Replacements in an 81-residue minibinder against Cas3-HD

The target was the CRISPR-associated endonuclease Cas3-HD from Thermoproteaceae.

Target sequence: MSCCAYFRGRDCLQTYEDHITQALEACERLRPYYGRWMEKAFGTADAAALAVEFHDLGKLAKAYIAGNRARYRHEVLGAYFALKTLQTEARYYVAAAVALHHEPMILAAYAGELGERAIHVSTLRAMLKDSDLSLGCTPNYSYRPEVAAALREWASRPPTADDVADAFQELAVYLSGGAPEEARVKRLRVAGLLHVLTVCDNWGARGRPGEGTFISRYMTVSELGL

Starting binder sequence: SKEEIVERLLKHIKEGEVSMDDVIIVFFYMLNDGTFDELEEVLKIFNAYERKAEENDEEEFVEFDPEENEILERLVKKMMQ

Folding the sequences together gives this model.
Amino acid sequence: MSCCAYFRGRDCLQTYEDHITQALEACERLRPYYGRWMEKAFGTADAAALAVEFHDLGKLAKAYIAGNRARYRHEVLGAYFALKTLQTEARYYVAAAVALHHEPMILAAYAGELGERAIHVSTLRAMLKDSDLSLGCTPNYSYRPEVAAALREWASRPPTADDVADAFQELAVYLSGGAPEEARVKRLRVAGLLHVLTVCDNWGARGRPGEGTFISRYMTVSELGL
Amino acid sequence: SKEEIVERLLKHIKEGEVSMDDVIIVFFYMLNDGTFDELEEVLKIFNAYERKAEENDEEEFVEFDPEENEILERLVKKMMQ
């Protein structure tokens, strides 16, 4: 049984597995252009693939499958699991990029808007308290061990709205901390990873019926190997 | 070739016909070989693109302000070094 990345009514128009594997394909093809930077910024070029594999994890929640998609924001759970499952300092940047990947336009990610537009804890609780945050579908593709660990923890103990709110508070504290130049570097790291994720996510969405839902669905970037 | 890509990008900048794909190409080259300040500059261009695309229902091309064109042109020329 396949999970779903894109619904139209009750119909699944793109499977979760197709979306993620297509996005990972773009991630691999773009690696010559981002790999050195990510090694320096995050200690691993795999930060991009991790961001791709976590970014839509919230589409596996019963709340998303049940159709509360307009009110339920799947990127919030994806960010939660990235932050709580990954073991390195890169977790903060992966979680931030995942949290922001559904901001309309990349505009909100740049220049510290992440820290200064931090999602209020009470807003997160209100958004999540009415949503069934339990795991509703297990994807059928060869996912990374970190994703397997997240799915196992999710299946055994679904997060509460308070768990997610606490994680976002931790994320906000990390990203706003330090001297001004350190905070600027953190924001630029988030923005760089977010833009790589956005290009990969756009590629992963190709082939969905009803093209033109996002300007980015028309990107081809063949000069970079896509 | 990179030379062909740069020539095309400079033409698009001059003619006011910069696409999202053009900005993405510059982004990945600056990510790969640029400084943190250059990364910040290209992200500023992304933001400018998004604002102008929202103001104009045209989906393919954006005409930047002279200052934004100067930034983008400088970044594109750096792709050749």

Structures and outcomes alike were computed, not measured: each effect on binding was judged from how a structure prediction model scored the modelled interface.

1. The first replacement, made in the starting design, was E to Y at position 50, in the binder's third helix. The glutamate had no steady contact with the target. The modelled interface improved, and Y50 was carried into the working design. The tyrosine lay against the target's F214 and I215, while the binder's D21 lost its contact with the target's M219. A likely reason is that an aromatic ring suits this nonpolar patch better than a charged side chain that had no partner there.

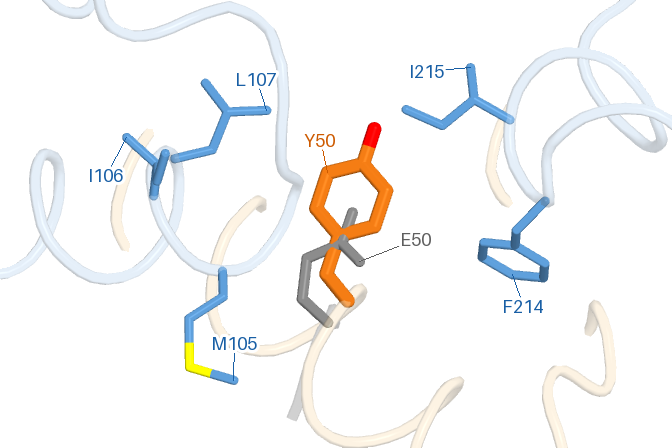
Close-up of E50Y, with the old side chain in gray, the new one in orange and the target's residues, among them M105, F214 and I215, in blue. Dashes in these pictures mark polar contacts in a single prediction; only those that persist from model to model count as bonds in the text.

2. Three neighbours in the second helix were replaced together: F to E at position 27, F to V at position 28 and Y to R at position 29. F27 had touched the target's G192, H195 and V196. F28 had reached L30, Y33, Y34, V196, V199 and L224, and Y29 had rested on Y33. The combination was predicted to diminish binding severely, and the working design stayed as it was. The model gave no reliable placement for the new side chains, so their contacts cannot be read. The loss of three aromatic rings, two of them to charged groups, probably mattered, but the shares cannot be separated.

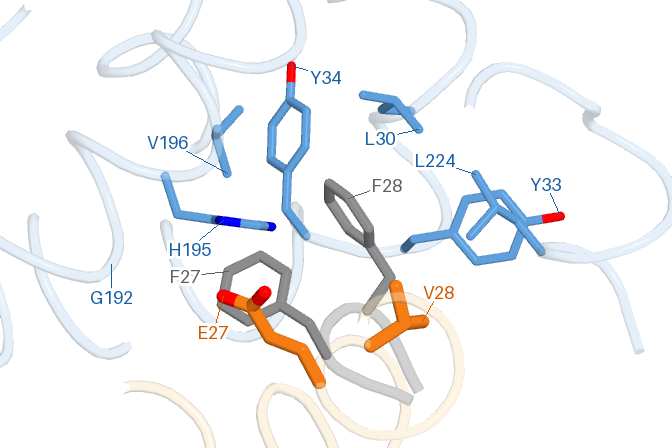
Close-up of F27E and F28V, with the target's L30, Y33, Y34, G192, H195, V196 and L224.

3. This step paired M to L at position 20, in the second helix, with N to A at position 47, in the third. M20 had touched the target's F214 and I215, and N47 had only grazed A108. The pair was predicted to boost binding, and both replacements were kept. L20 now met I215, Y218 and M219, and A47 made slight contact with L107 and A108. The binder's D21 regained M219, and Y50 reached M105. Leucine kept position 20 nonpolar, which probably suited its surroundings, but the gain cannot be assigned to either replacement.

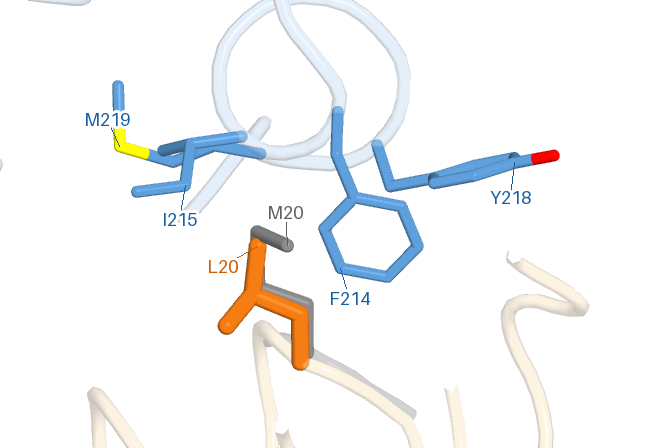
Close-up of M20L, with the target's F214, I215, Y218 and M219.

4. A single replacement followed, A to P at position 47, where the alanine lightly touched the target's L107 and A108. The modelled interface deteriorated, and the alanine stayed. The proline did lie against A108, but contacts elsewhere were lost: the binder's N32 no longer touched Y34 or hydrogen-bonded to the backbone of W37, and F36 left R189. Proline fits poorly within a helix, so a disturbance of the third helix is a plausible cause.

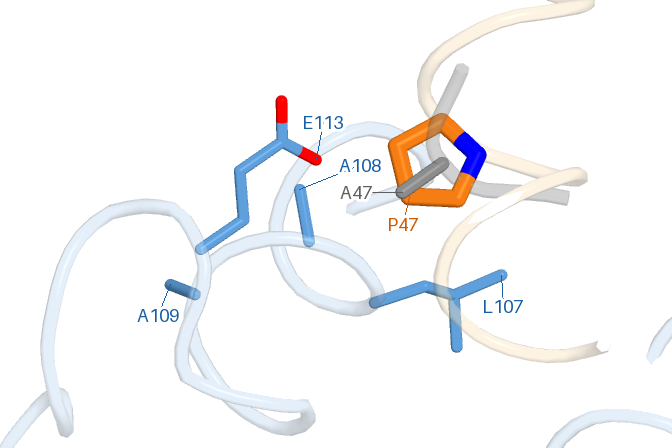
Close-up of A47P, with the target's L107, A108, A109 and E113.

5. Y to R at position 29 was combined with L to V at position 43, in the third helix. Y29 had rested on the target's Y33, and L43 on A191 and H195. Binding was predicted to fall sharply, and neither replacement was kept. R29 turned up against L226, and V43 held A191 but not H195. The binder's D21 also lost its hydrogen bonds to T220 and to the backbone of V221. Exchanging an aromatic ring for a charged chain may have been the costly part, though this step alone could not show it.

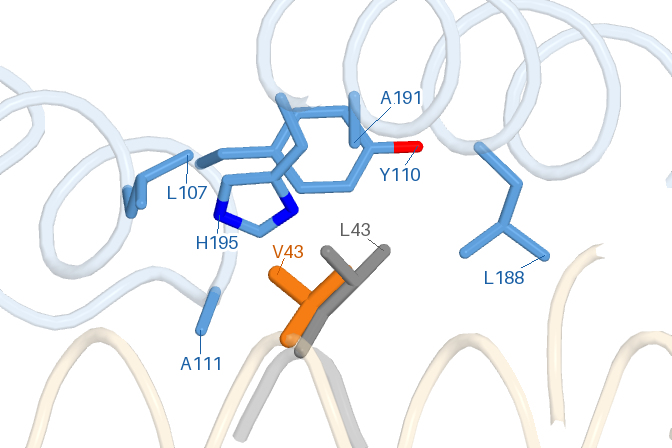
Close-up of L43V, with the target's L107, Y110, A111, L188, A191 and H195.

6. L to V at position 43 was tried again, now with K to N at position 44 and F to I at position 46, all in the third helix. L43 had touched the target's A191 and H195, K44 had no steady contact, and F46 had lain against H195. This time the modelled interface improved, and all three replacements entered the working design. V43 met L188 and A191, I46 kept H195, and N44 still touched nothing steadily. The binder's N32 gained a hydrogen bond to R36 but lost its contact with Y34. Smaller nonpolar side chains evidently could serve here, though no single replacement can claim the gain. Because V43 was also present in step 5, suspicion there shifts towards R29.

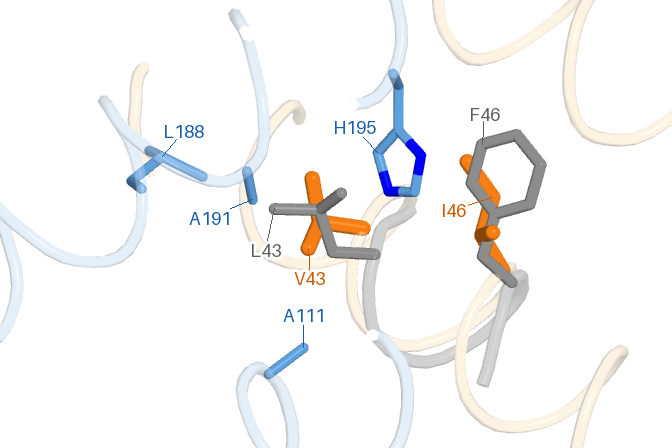
Close-up of L43V and F46I, with the target's A111, L188, A191 and H195.

7. Two positions of the second helix were replaced: D to S at position 21 and L to N at position 31. D21 had touched the target's M219, T220 and V221, with hydrogen bonds to T220 and to the backbone of T220 and V221. L31 had lain against Y34 and W37. The pair was predicted to weaken binding greatly, and it was dropped. S21 kept T220 and hydrogen-bonded to the backbone of Y218 and T220, while N31 still touched Y34 and W37. Serine is smaller and uncharged, and asparagine is polar where leucine was not; either change could have been to blame.

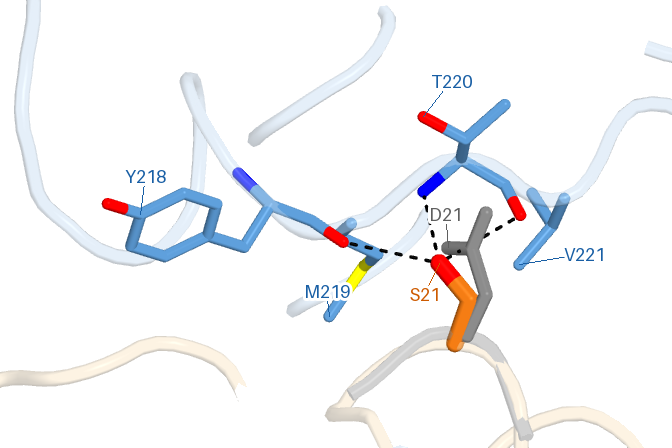
Close-up of D21S, with the target's Y218, M219, T220 and V221.

8. L to R at position 20 came with D to E at position 21. L20 had touched the target's I215, Y218 and M219, and D21 had the contacts described in step 7. Predicted binding was about unchanged, and the working design stood. R20 kept M219 and hydrogen-bonded to the backbone of I215 and R217. E21 kept M219 and V221, with a hydrogen bond to the backbone of T220. The new polar contacts may have offset the nonpolar ones lost, and glutamate preserved the negative charge.

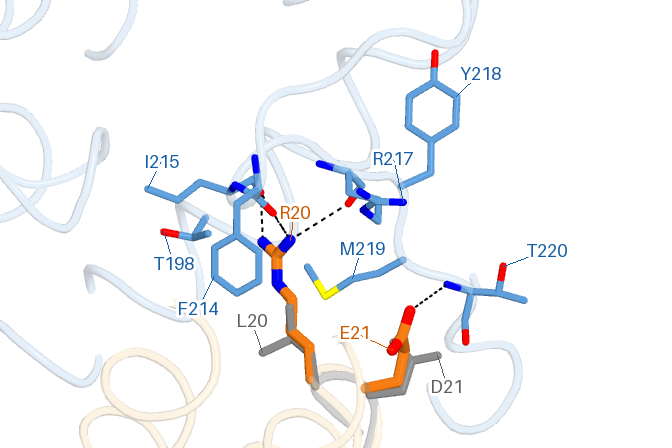
Close-up of L20R and D21E, with the target's T198, F214, I215, R217, Y218, M219 and T220.

9. In the third helix, E to W at position 40 was joined by A to N at position 47. E40 had touched the target's R184 and L188 and formed a salt bridge with R184; A47 had only brushed A108. The model saw no clear difference, so neither replacement was carried forward. W40 spread over R184, R187 and L188, and N47 lay against A108. The large tryptophan surface may have made up for the missing salt bridge.

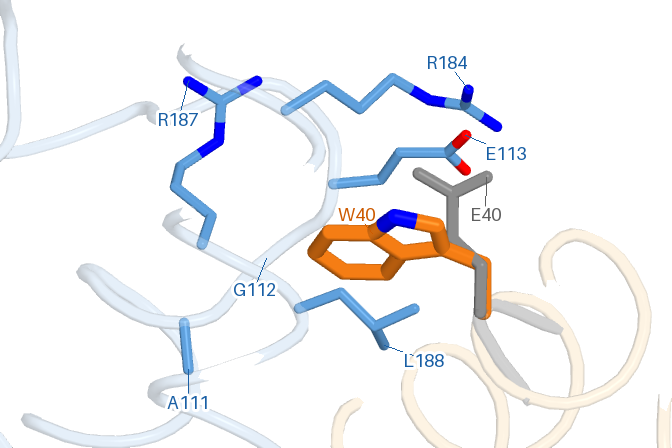
Close-up of E40W, with the target's A111, G112, E113, R184, R187 and L188.

10. L to S at position 39, in the third helix, was paired with E to D at position 59, in the loop that follows. L39 had lain against the target's W37 and L188, and E59 had grazed F214. The modelled interface deteriorated badly, and the replacements were discarded. S39 lost W37 and made only faint contact with R184 and L188, while D59 lightly met F214 and Y218. The small, polar serine is the likelier cause, since aspartate kept the charge at position 59, but the two were not tested apart.

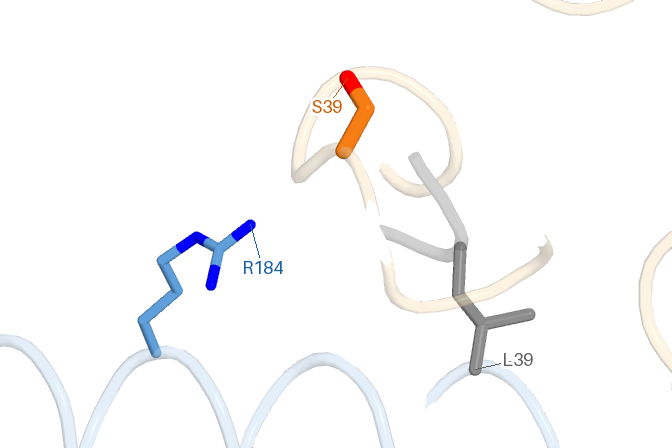
Close-up of L39S, with the old binder laid onto the new pose and the target's R184 drawn.

11. I to L at position 5, in the first helix, was tested alone. I5 had rested on the target's E223. Binding was predicted to stay about the same, and isoleucine remained. L5 kept the contact with E223. The two side chains are equally nonpolar and alike in size, which probably explains the small effect.

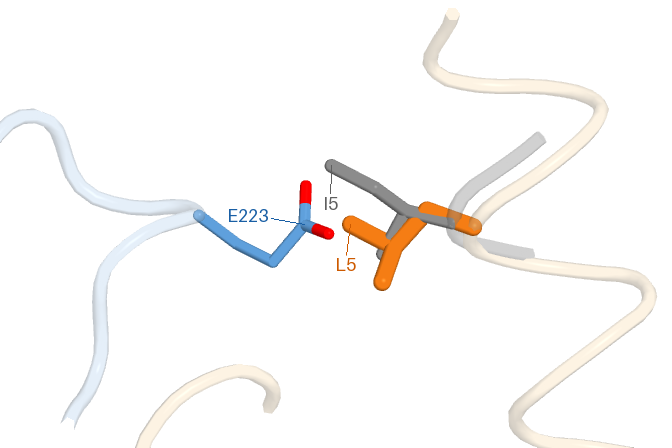
Close-up of I5L, with the target's E223.

12. E to L at position 54, near the end of the third helix, was combined with E to D at position 58, in the loop. E54 had only skimmed the target's M105, whereas E58 had touched F214 and formed a salt bridge with R217. The computed result was level with the working design, which was retained. L54 lay more fully against M105; D58 kept F214 but lost the salt bridge. A nonpolar gain may have balanced a charged loss.

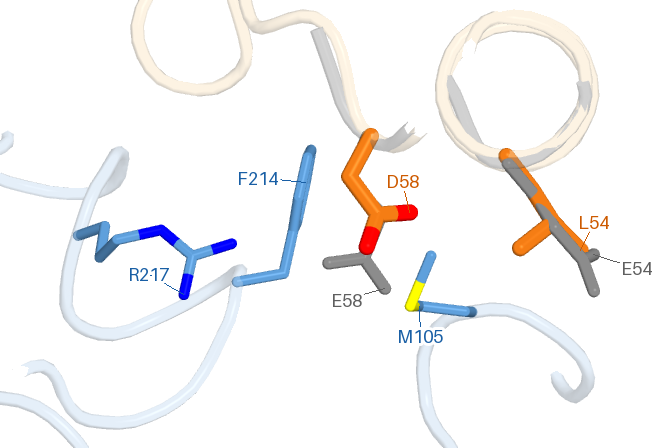
Close-up of E54L and E58D, with the target's M105, F214 and R217.

13. R to K at position 51, in the third helix, changed a residue with no steady target contact. Predicted binding hardly moved, and arginine stayed. K51 made no steady contact either, and the positive charge was preserved, so little change would be expected.

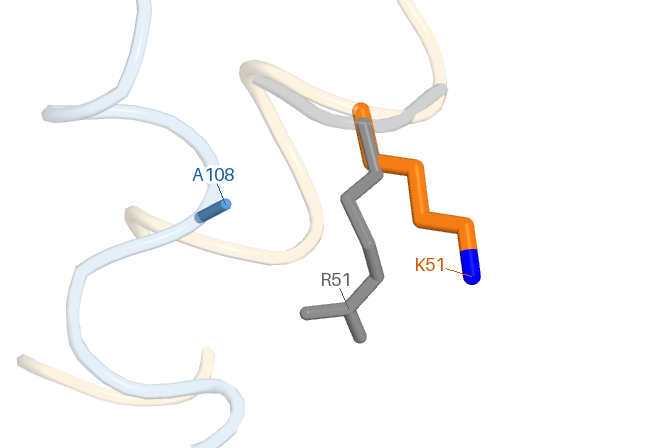
Close-up of R51K, with the target's A108.

14. Three replacements came together: F to S at position 28, L to F at position 31 and Y to K at position 49. F28 had touched the target's L30, Y33, V196, V199 and L224, L31 had met Y34 and W37, and Y49 had lain on F214. Binding was predicted to drop steeply, and all three were rejected. The binder shifted on the target. S28 kept only a hydrogen bond to the backbone of Y33, F31 met W37, K40 and A41, and K49 moved to Y218. Losing the large nonpolar ring at position 28 probably contributed, but the blame cannot be divided.

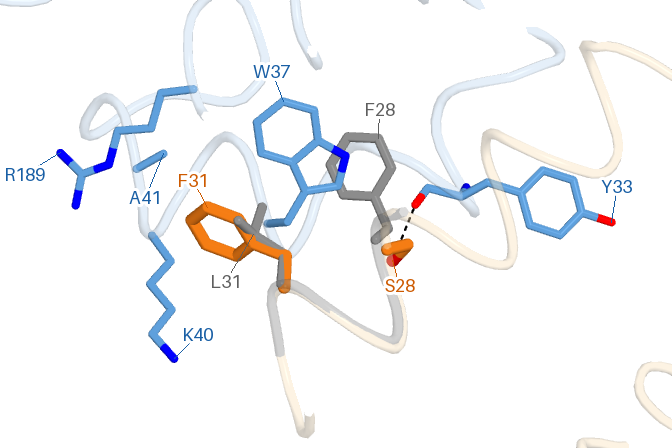
Close-up of F28S and L31F, with the old binder laid onto the new pose and the target's Y33, W37, K40, A41 and R189.

15. N to S at position 32 and D to E at position 33 altered the end of the second helix. N32 had touched the target's Y33, shared a backbone-to-backbone hydrogen bond with it, and hydrogen-bonded to R36. D33 had formed a salt bridge with R36. The prediction was nearly flat, and neither replacement was adopted. S32 kept its links to Y33 but lost R36, and E33 had no steady contact. The polar links to R36 therefore seem to have added little to the prediction.

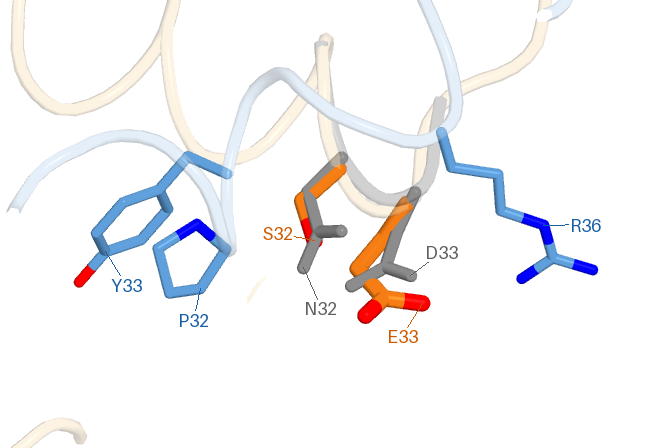
Close-up of N32S and D33E, with the target's P32, Y33 and R36.

16. Y to R at position 50 was tried with E to I at position 60, in the loop. Y50 had by now settled against the target's P104, M105 and F214, and E60 had touched Y218. The pair was predicted to diminish binding, and both were dropped. R50 made only faint contact with L100, P104, L194 and H195, and I60 had no steady contact. The binder's Y49 also lost F214. A charged chain in place of the ring at position 50 fits the decline, as it fits the gain in step 1, but I60 may have contributed.

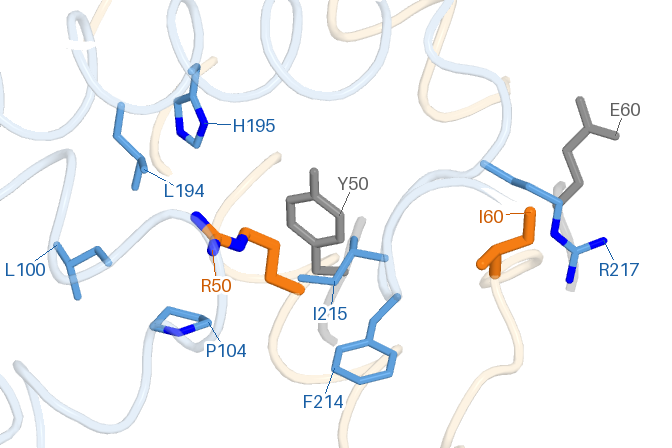
Close-up of Y50R and E60I, with the target's L100, P104, L194, H195, F214, I215 and R217.

17. F to Y at position 36, in the third helix, was made alone. F36 had lain against the target's R184, V185 and L188. The modelled interface came out about equal, and phenylalanine was retained. Y36 kept V185 and L188, left R184, and both touched and hydrogen-bonded to R189. The aromatic ring was preserved, and the added polar contact brought no clear predicted benefit.

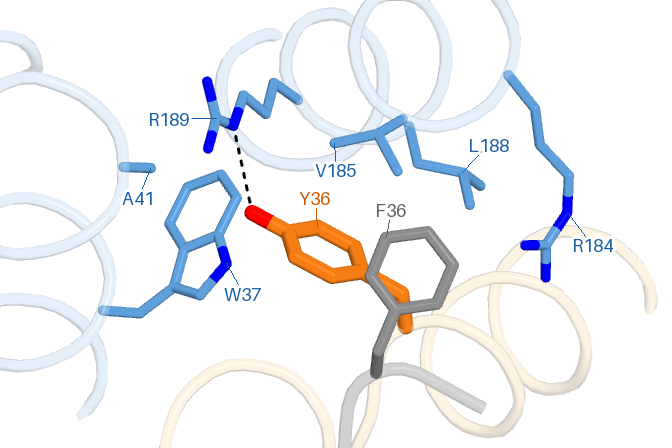
Close-up of F36Y, with the target's W37, A41, R184, V185, L188 and R189.

The best design overall was the working design from step 6, carrying Y50, L20, A47, V43, N44 and I46. It was predicted to bind far better than the starting design.

Final binder sequence: SKEEIVERLLKHIKEGEVSLDDVIIVFFYMLNDGTFDELEEVVNIIAAYYRKAEENDEEEFVEFDPEENEILERLVKKMMQ

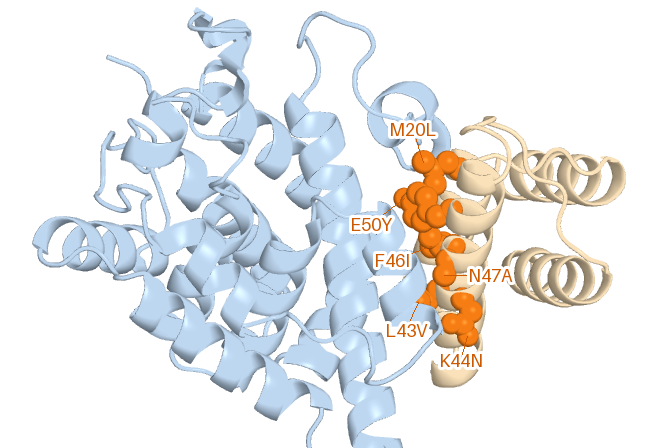
The whole final complex, with the target in pale blue, the binder in pale orange and the side chains that differ from the start as orange spheres.

What this target wants from a binder, as far as the predictions show, is a mainly nonpolar face built from the second and third helices. They favor keeping aromatic rings at positions 27, 28 and 29, which meet target residues including Y33, V196 and H195, and leucine at positions 31 and 39, near the target's W37. These positions were always replaced in company, so their separate weights remain uncertain. Position 50 is the clearest case: tyrosine beat glutamate when tested alone, beside the target's F214. Compact nonpolar residues appear to suit positions 43 and 46, near A191 and H195.

At position 21, an acidic side chain facing the target's T220 looks safest, since glutamate was tolerated and serine was present in a marked loss. Positions 5, 36 and 51 accepted close relatives, and position 40 accepted tryptophan. The polar links to R36 seem dispensable. The predictions advise against proline at position 47, and they caution against charged or small polar side chains where the second helix and L39 meet the target's nonpolar surface.